Designing a nanobody against ribosomal protein eL30

A tyrosine on a beta strand, with its broad ring available for packing, is the landmark of this site. The target is large ribosomal subunit protein eL30 from candidate division MSBL1, and the binder is a 115-residue nanobody. Every structure and binding outcome here is computed, and none has been measured.

Target sequence: MDVNEELRETESSGKIVLGSNETLDATRSGESKLTIISTTCPGDVEEDIRKYSGREKVPLYYYPGGGKELGLALGKPFLVSTMAIIDTGDSNIRELGDVLDEDQLE

Starting binder: QVQLQESGGGLVQAGGSLRLSCAVSGIDVRRVVNYWYRQAPGKQRELVAIIATAKNKNYADSAKGRFTISRDNTKNTVYLQMDNLKPEDTAVYYCNAKLRARDYWGQGTQVTVSS

Modelled complex:
């Protein structure tokens, strides 16, 4: 799976929200189908996302790049530190995420 | 307070393996996402691997298929198993964790891969 291609497809045929406030709101409400976190997402925002996603059973995906890379993948001229997918459209992007289980060991 | 201490680096021949350790104190590793970065001389620091949980791991393209990140919650320690090492993997490897508005970094451990 090409993550960046699936992100573009999701934006084109589905519905996304971008940025810390909108992402937190969508995750807290359980509206998010997948919440994506970049490596540059502020630590307090990430902590709240983990809390709400666990409560609401929202899958998370840790993007292997910073907000600049994630913004570029979406074709945006600005940084995207975190985002939520409301409607996956025609993409398979939902397959990336997992509901975090704090006690899982390898 | 929060401290990260890398170990396990060294000199190894190409094709060899190393296991890096990042001992974490001052916070439970289960409450943070842990990262490994590396920086070669004259180059920018680059992401190597991410672990949020045992099942939620991601890798940079340069590490996929050769490196494995893992975590031992009872030892509060994060590991990076590096296999099939190449001279291009020569770098200082850093462990990182974020807590609120602060980034915590270890001092780094040198990995040198000879041809």
């Amino acid at each position: 799976m090409d993550v960046n291609e699936e992100l573009r497809e999701t934006e084109s045929s589905g519905k996304i929200v971008l940025g810390s406030n909108e992402t937190l709101d969508a995750t807290r409400s359980g509206e998010s189908k997948l919440t994506i976190i970049s490596t540059t997402c502020p630590g307090d925002v990430e902590e709240d996302i983990r809390k709400y996603s666990g409560r609401e059973k929202v899958p998370l995906y840790y993007y292997p790049g910073g907000g600049k890379e994630l913004g570029l993948a979406l074709g945006k001229p600005f940084l995207v530190s975190t985002m939520a997918i409301i409607d996956t459209g025609d993409s398979n992007i939902r397959e990336l995420g997992d509901v975090l289980d704090e006690d899982q060991l390898e | 307070q929060v401290q990260l201490q890398e170990s396990g680096g060294g000199l190894v021949q190409a094709g060899g393996s190393l296991r890096l350790s990042c001992a974490v104190s001052g916070i439970d590793v289960r409450r943070v996402v842990n990262y490994w970065y590396r920086q070669a001389p004259g180059k920018q620091r680059e992401l190597v691997a991410i672990i949020a949980t045992a099942k939620n791991k991601n890798y940079a393209d340069s590490a996929k298929g050769r490196f494995t990140i893992s975590r031992d919650n009872t030892k509060n320690t994060v590991y990076l198993q590096m296999d099939n090492l190449k001279p291009e993997d020569t770098a200082v490897y850093y462990c990182n964790a974020k807590l609120r508005a602060r980034d915590y970094w270890g001092q780094g451990t040198q990995v040198t891969v000879s041809s």

Numbering runs sequentially along each chain, without an antibody scheme. The tyrosine is target Y62, and binder V33, I50 and A52 start out packed against it. All mutations are in the binder, whose three binding loops are CDR1, CDR2 and CDR3. Each mutant is made from, and compared with, the best design so far.

Binder A52, in CDR2, rests against target Y62 and L100. Briefly, what does A to T at position 52 do to binding?

Result: It impairs predicted binding, and alanine stays. The mutant has no reliable pose to inspect, but threonine's branched side chain may be too bulky beside the tyrosine ring.

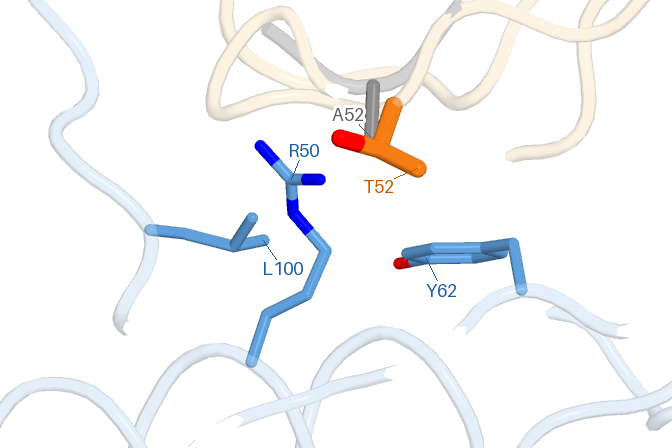
A to T at position 52, with the old side chain in gray, the new one in orange, and target R50, Y62 and L100 in blue. In every panel, a dashed line is a polar contact in that particular model; only those that persist from model to model count as bonds in the text.

Binder R100, in CDR3, makes a backbone-to-backbone hydrogen bond with target D44. Is binding tighter or looser after R to G at position 100?

Result: Neither, really, in the prediction, so arginine stays. Glycine only grazes target G43 and E47. The original contact uses the backbone, so the long side chain probably contributes little here.

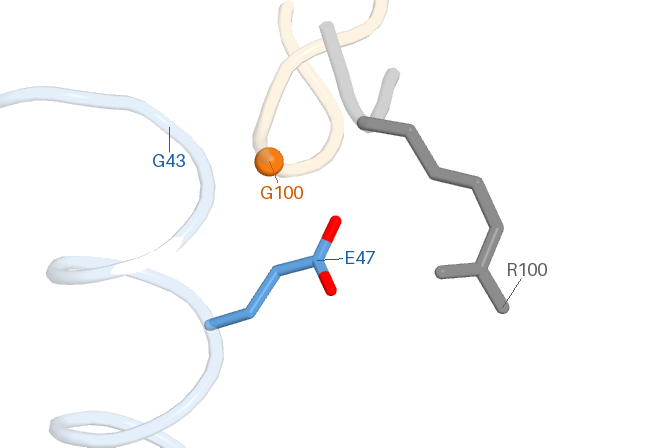
R to G at position 100, with target G43 and E47.

Binder R100 thus keeps its backbone bond to target D44. How would R to Y at position 100 change engagement with the target?

Result: Modelled engagement is about the same, and the mutation is set aside. Tyrosine lies against target E47 and R50 on a helix, a reminder that new contacts need not bring a gain.

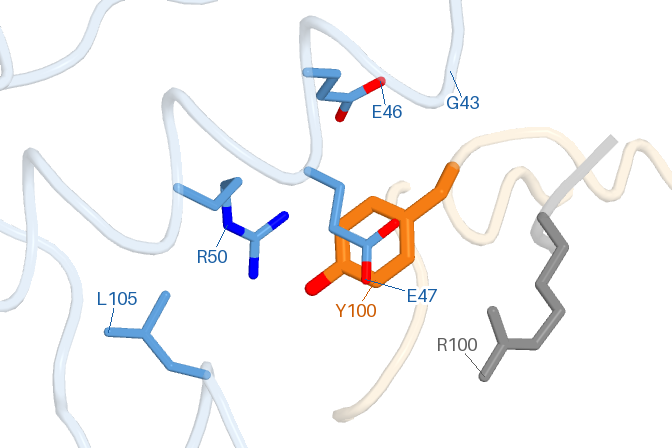
R to Y at position 100, with target G43, E46, E47 and R50.

Binder N58, in CDR2, touches target Y61 and hydrogen-bonds to the backbone of target Y62. What is the binding consequence of N to V at position 58?

Result: Predicted binding is essentially unaltered, and asparagine stays. Valine cannot make the side-chain hydrogen bond, but its nonpolar contact with target Y62 and P64 may compensate.

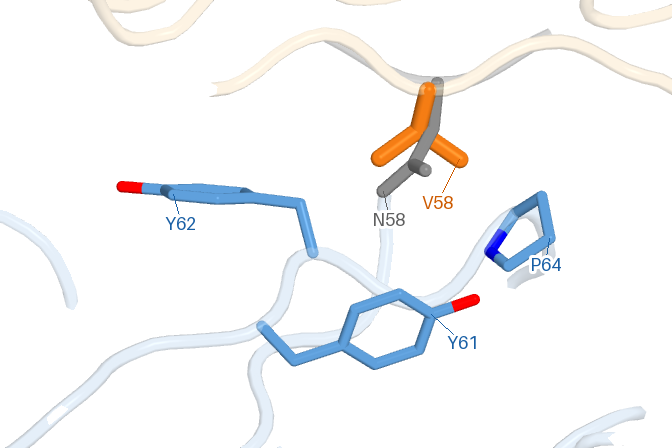
N to V at position 58, with target Y61, Y62 and P64.

Binder T53, in CDR2, leans on target L100. Is T to S at position 53 any cause for worry about binding?

Result: No, it is predicted to enhance binding greatly, and this mutant becomes the best design so far. Serine hydrogen-bonds to target D101. Binder N56 gains packing against target Y62 and a hydrogen bond to the backbone of target D98, while binder N58 gains one to target Y61. Dropping a methyl group while keeping the hydroxyl may let the whole loop settle more closely.

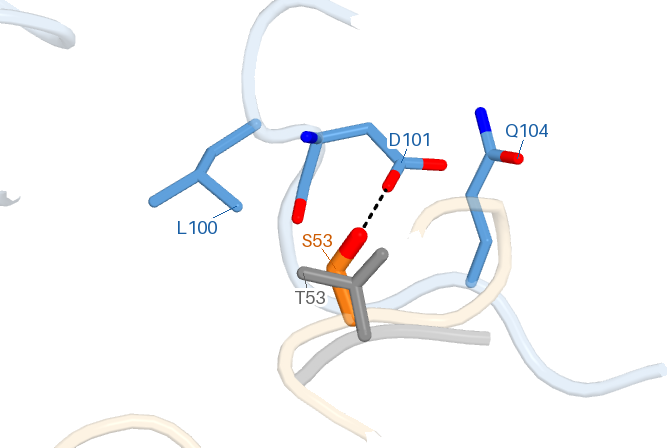
T to S at position 53, with target L100, D101 and Q104.

Binder A101, in CDR3, only brushes target D44. In short, what does A to G at position 101 do to binding?

Result: It severely impairs predicted binding, so alanine stays. Glycine just reaches target G43. Binder I50 gains contact with target P64, but binder R31 and V33 lose their contacts with target R50, and binder L47 leaves target T39. These scattered changes suggest that a more flexible CDR3 alters how the nanobody sits.

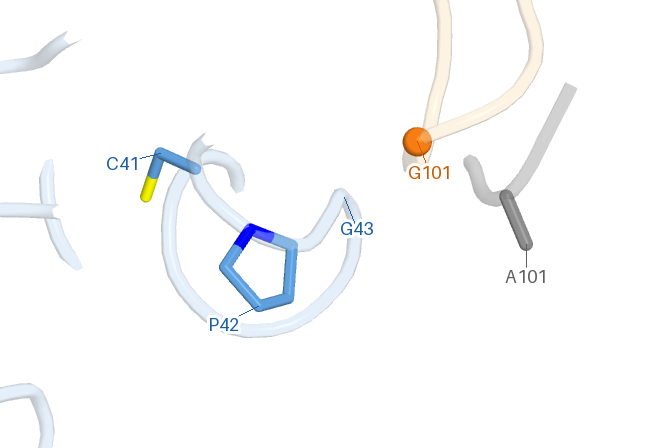
A to G at position 101, with target C41, P42 and G43.

Binder K98, in CDR3, hydrogen-bonds to the backbone of target T39 and C41 and touches target G43. Does K to R at position 98 make binding tighter or looser?

Result: Much looser, by prediction, and lysine stays. The mutant cannot be placed with confidence. Both residues are positive, but arginine's broad, flat tip may not fit where lysine's compact amine meets the target loop.

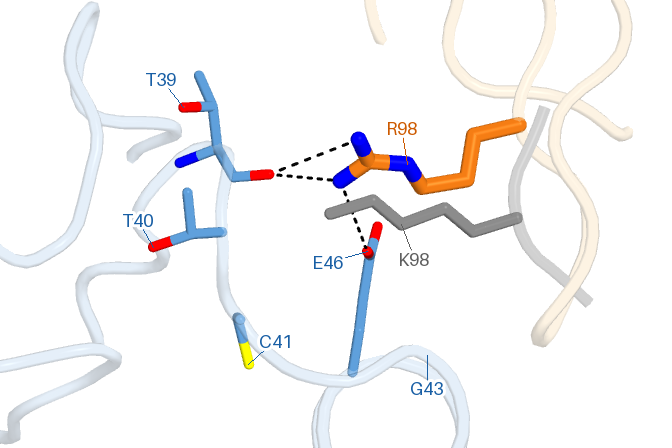
K to R at position 98, with target T39, C41, G43 and E46.

Binder N58 now hydrogen-bonds to target Y61 and the Y62 backbone, and lies against target Y61 and P64. How would N to V at position 58 change engagement in this setting?

Result: It greatly weakens modelled engagement and is not kept. Valine again meets target Y62 and P64, without asparagine's hydrogen bonds. Binder N56 loses its bond to the target D98 backbone, although binder K98 gains a salt bridge with target E46. The same mutation is neutral in the starting design, so with serine at position 53 there seems to be a more developed polar network to disrupt.

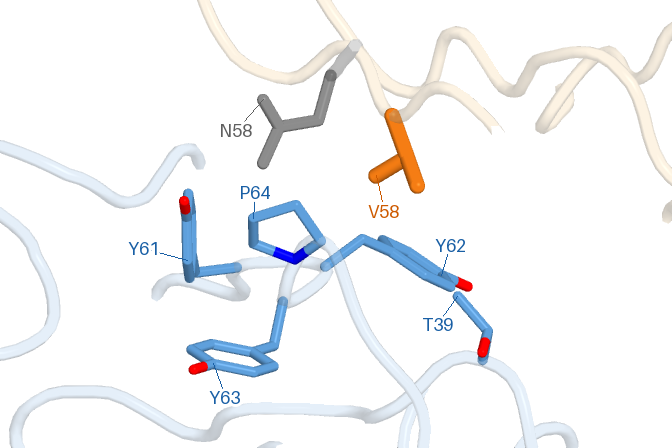
N to V at position 58, with target Y61, Y62, Y63 and P64.

Binder S53 hydrogen-bonds to target D101. What does S to Y at position 53 mean for binding?

Result: Predicted binding is sharply reduced, and serine stays. No trustworthy pose emerges. If even threonine crowds this spot, an aromatic ring is unlikely to fit.

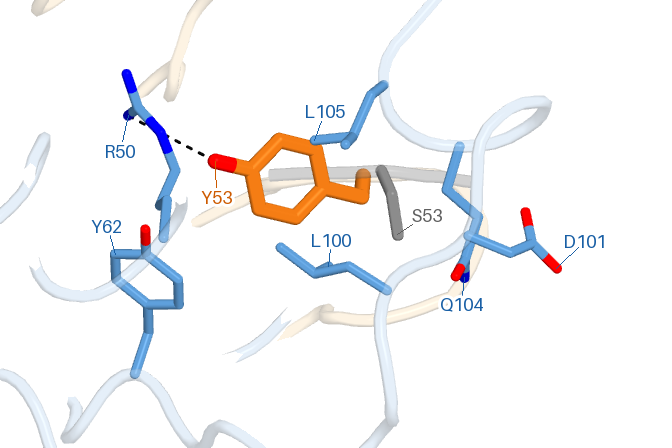
S to Y at position 53, with target L100, D101, Q104 and L105.

Binder S53 still holds its bond to target D101. Should we worry about binding with S to Q at position 53?

Result: Yes, binding is predicted to worsen greatly, so serine stays. The pose is again uncertain. Glutamine can hydrogen-bond too, which suggests that polarity is not enough and that serine's small size matters.

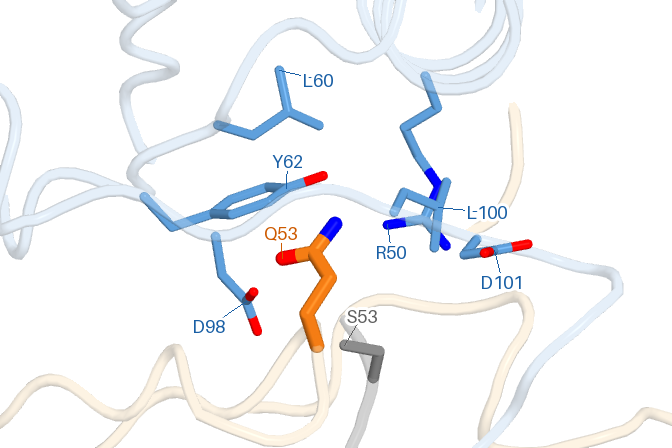
S to Q at position 53, with target Y62, D98, L100 and D101.

Binder N56, in CDR2, hydrogen-bonds to the backbone of target L60 and D98 and rests on target Y62 and L100. Briefly, how does N to Q at position 56 affect binding?

Result: It improves predicted binding, and the mutant becomes the best design so far. Glutamine hydrogen-bonds to the backbone of target L60 and Y62, bonds to target D98 and packs against target Y61. Its extra methylene probably gives the amide better reach along the strand. Elsewhere, binder A54 gains contact with target E106. The improvement comes even though binder R31 and V33 lose target R50 and binder N58 loses its hydrogen bond to target Y61.

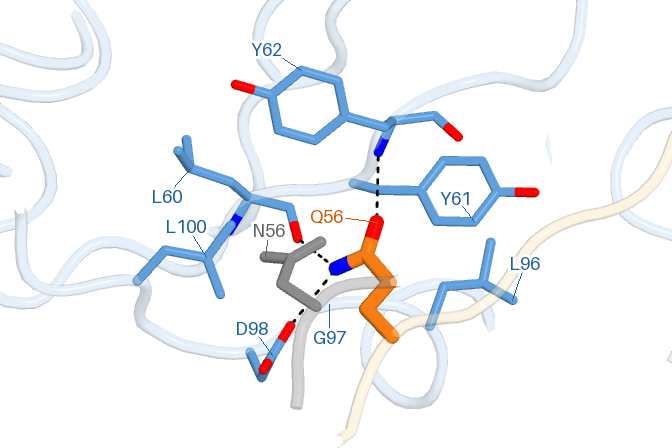
N to Q at position 56, with target L60, Y61, Y62 and D98.

Binder I50, in CDR2, sits against target Y62 and P64. Is binding tighter or looser after I to L at position 50?

Result: Neither, as far as the prediction shows, and isoleucine stays. Leucine keeps the packing against target Y62 but not P64. Binder K98 gains a hydrogen bond to the target C41 backbone, and binder A54 leaves target E106. A hydrophobic side chain of the same size appears to serve about equally well.

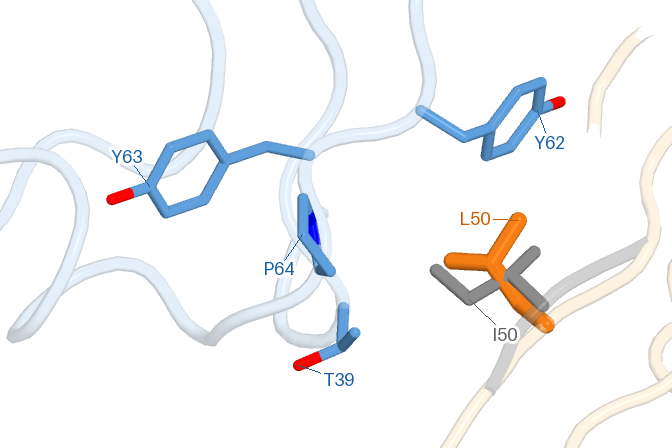
I to L at position 50, with target T39, Y62, Y63 and P64.

Binder I50 therefore still spans target Y62 and P64. How would I to W at position 50 change engagement?

Result: It greatly weakens predicted engagement and is dropped. No dependable pose is found. Tryptophan is hydrophobic too, but its double ring is probably too large for this space.

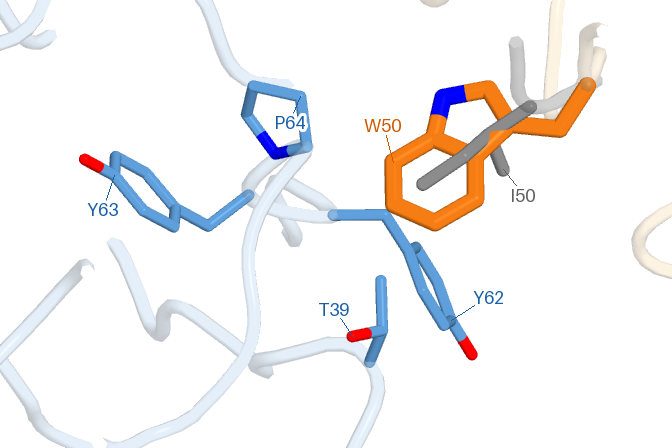
I to W at position 50, with target T39, Y62, Y63 and P64.

Binder R100 now rests against target E47. What is the binding consequence of R to G at position 100 in this design?

Result: Predicted binding is enhanced, making this the best design so far. Glycine only skims target G43, E46 and E47, while binder R30 loses target L105 and binder A54 loses target E106. These contacts do not explain the gain. Since the mutation is neutral in the starting design, the two CDR2 mutations may have shifted the fit so that CDR3 now benefits from less bulk or a freer backbone.

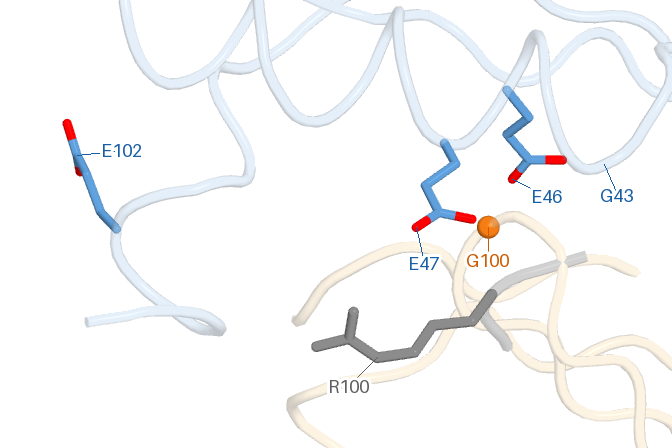
R to G at position 100, with target G43, E46, E47 and E102.

Binder Q56 hydrogen-bonds to target D98 and to the backbone of target L60 and Y62, and touches target Y61. Is there reason to worry about Q to D at position 56?

Result: Yes, binding is predicted to be far worse, and glutamine stays. The mutant's placement is uncertain. Aspartate is shorter, lacks the amide's hydrogen-bond donor and would bring a negative charge near target D98, any of which could account for the loss.

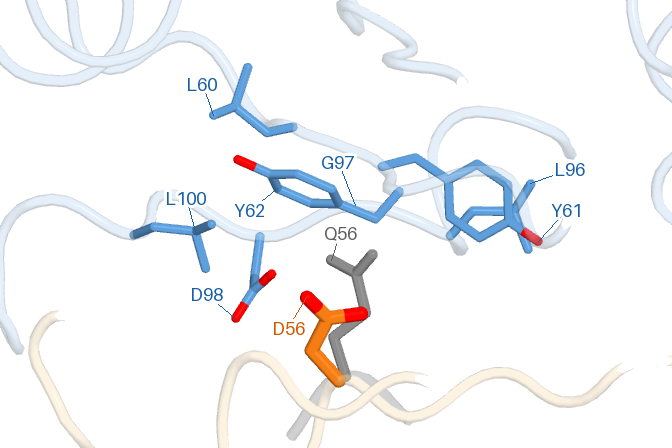
Q to D at position 56, with target L60, Y61, Y62 and D98.

Binder A52 now packs against target Y62 alone. In brief, what does A to T at position 52 do to binding here?

Result: It badly impairs predicted binding, and alanine stays. Threonine still meets target Y62, but binder S53 loses its hydrogen bond, which in the best design so far goes to target D98. Threonine fares worse in both settings, consistent with extra bulk nudging CDR2 out of place.

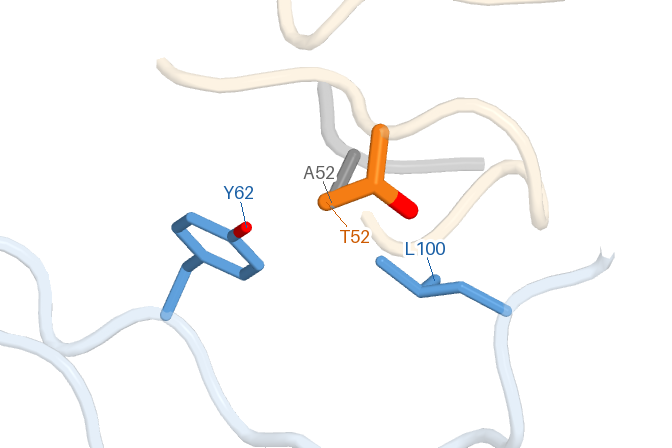
A to T at position 52, with target Y62 and L100.

Binder G100 lightly touches target G43, E46 and E47. Does G to S at position 100 give tighter or looser binding?

Result: Looser, in the prediction, so glycine stays. Serine presses against target E47, while the backbone of binder A101 loses its hydrogen bond to that residue and binder S53 loses its bond to target D98. In this design, even a small side chain may hinder the approach of the CDR3 backbone.

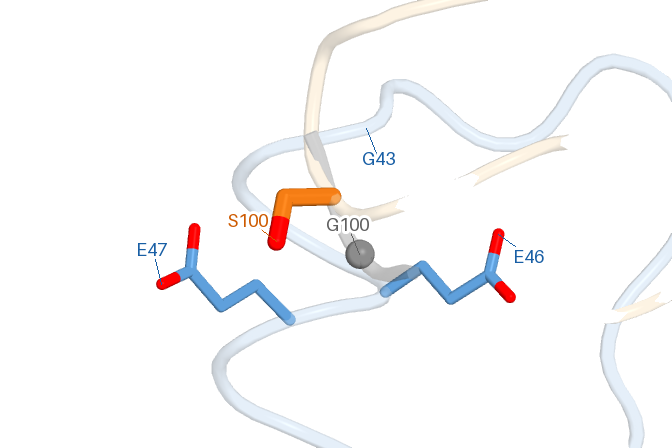
G to S at position 100, with target G43, E46 and E47.

Binder Y35, in CDR1, makes only glancing contact with target T39, E46 and Y62. How would Y to D at position 35 change engagement?

Result: It greatly weakens modelled engagement, and tyrosine stays. Aspartate finds no lasting contact. Binder I50 loses target P64, and the hydrogen bonds from binder S53 to target D98 and from binder A101 to target E47 disappear. The ring may support neighbouring interface residues, and a negative charge near target E46 may add repulsion.

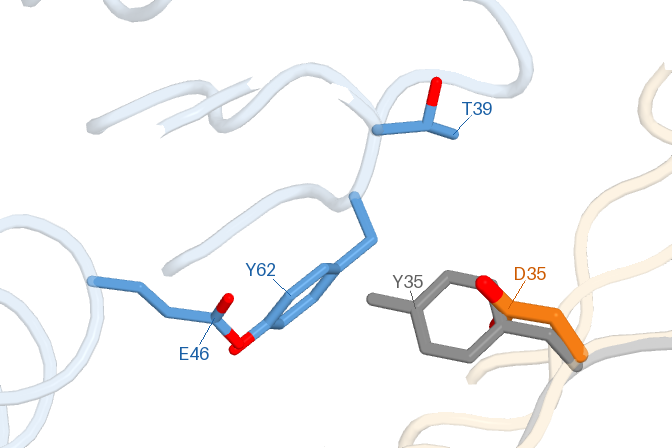
Y to D at position 35, with target T39, E46 and Y62.

Binder V32, in CDR1, has no consistent contact with the target. What does V to A at position 32 mean for binding?

Result: Predicted binding is about the same, and valine stays. Alanine also stays clear of the target. Binder K98 gains a hydrogen bond to the target T39 backbone, and binder S53 loses its bond to target D98. That bond goes here without a net penalty, so its loss alone probably does not explain the setbacks at positions 52, 100 and 35.

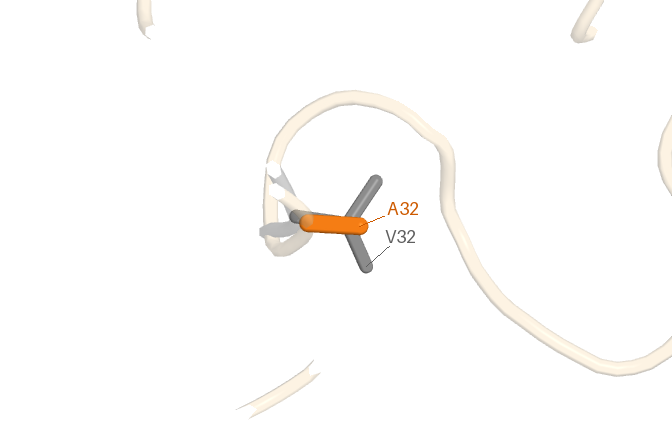
V to A at position 32, with no target residue near enough to be drawn.

The best design overall carries T to S at position 53, N to Q at position 56 and R to G at position 100. It is predicted to bind far better than the starting design, and its interface is modelled with confidence.

Final binder: QVQLQESGGGLVQAGGSLRLSCAVSGIDVRRVVNYWYRQAPGKQRELVAIIASAKQKNYADSAKGRFTISRDNTKNTVYLQMDNLKPEDTAVYYCNAKLGARDYWGQGTQVTVSS

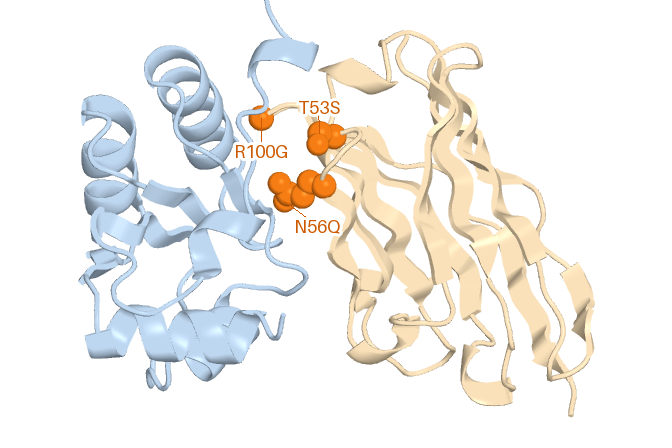
The whole final complex, with the target in pale blue, the binder in pale orange and the side chains that differ from the start as orange spheres.

The predictions favor a binder whose CDR2 fits closely along the target strand from L60 to Y62. Binder V33, I50 and A52 cover the target Y62 ring, while binder L47, in the framework, meets target T39 and P64. Modest nonpolar side chains suit this patch: isoleucine or leucine at position 50, and alanine at 52. Beside it, the predictions favor a small serine at 53, near target D98, and neutral amides that hydrogen-bond to the strand's backbone, glutamine at 56 and asparagine at 58.

Facing the target's acidic helix, they favor lysine at binder position 98, which pairs with target E46, and alanine at 101, whose backbone bonds to target G43 and E47. Glycine is preferred at 100 once the CDR2 mutations are in place, and tyrosine is worth keeping at 35 despite its light contact. They argue against extra bulk at binder positions 50, 52 and 53, aspartate at 35 or 56, arginine at 98, glycine at 101, and valine at 58 once serine occupies 53.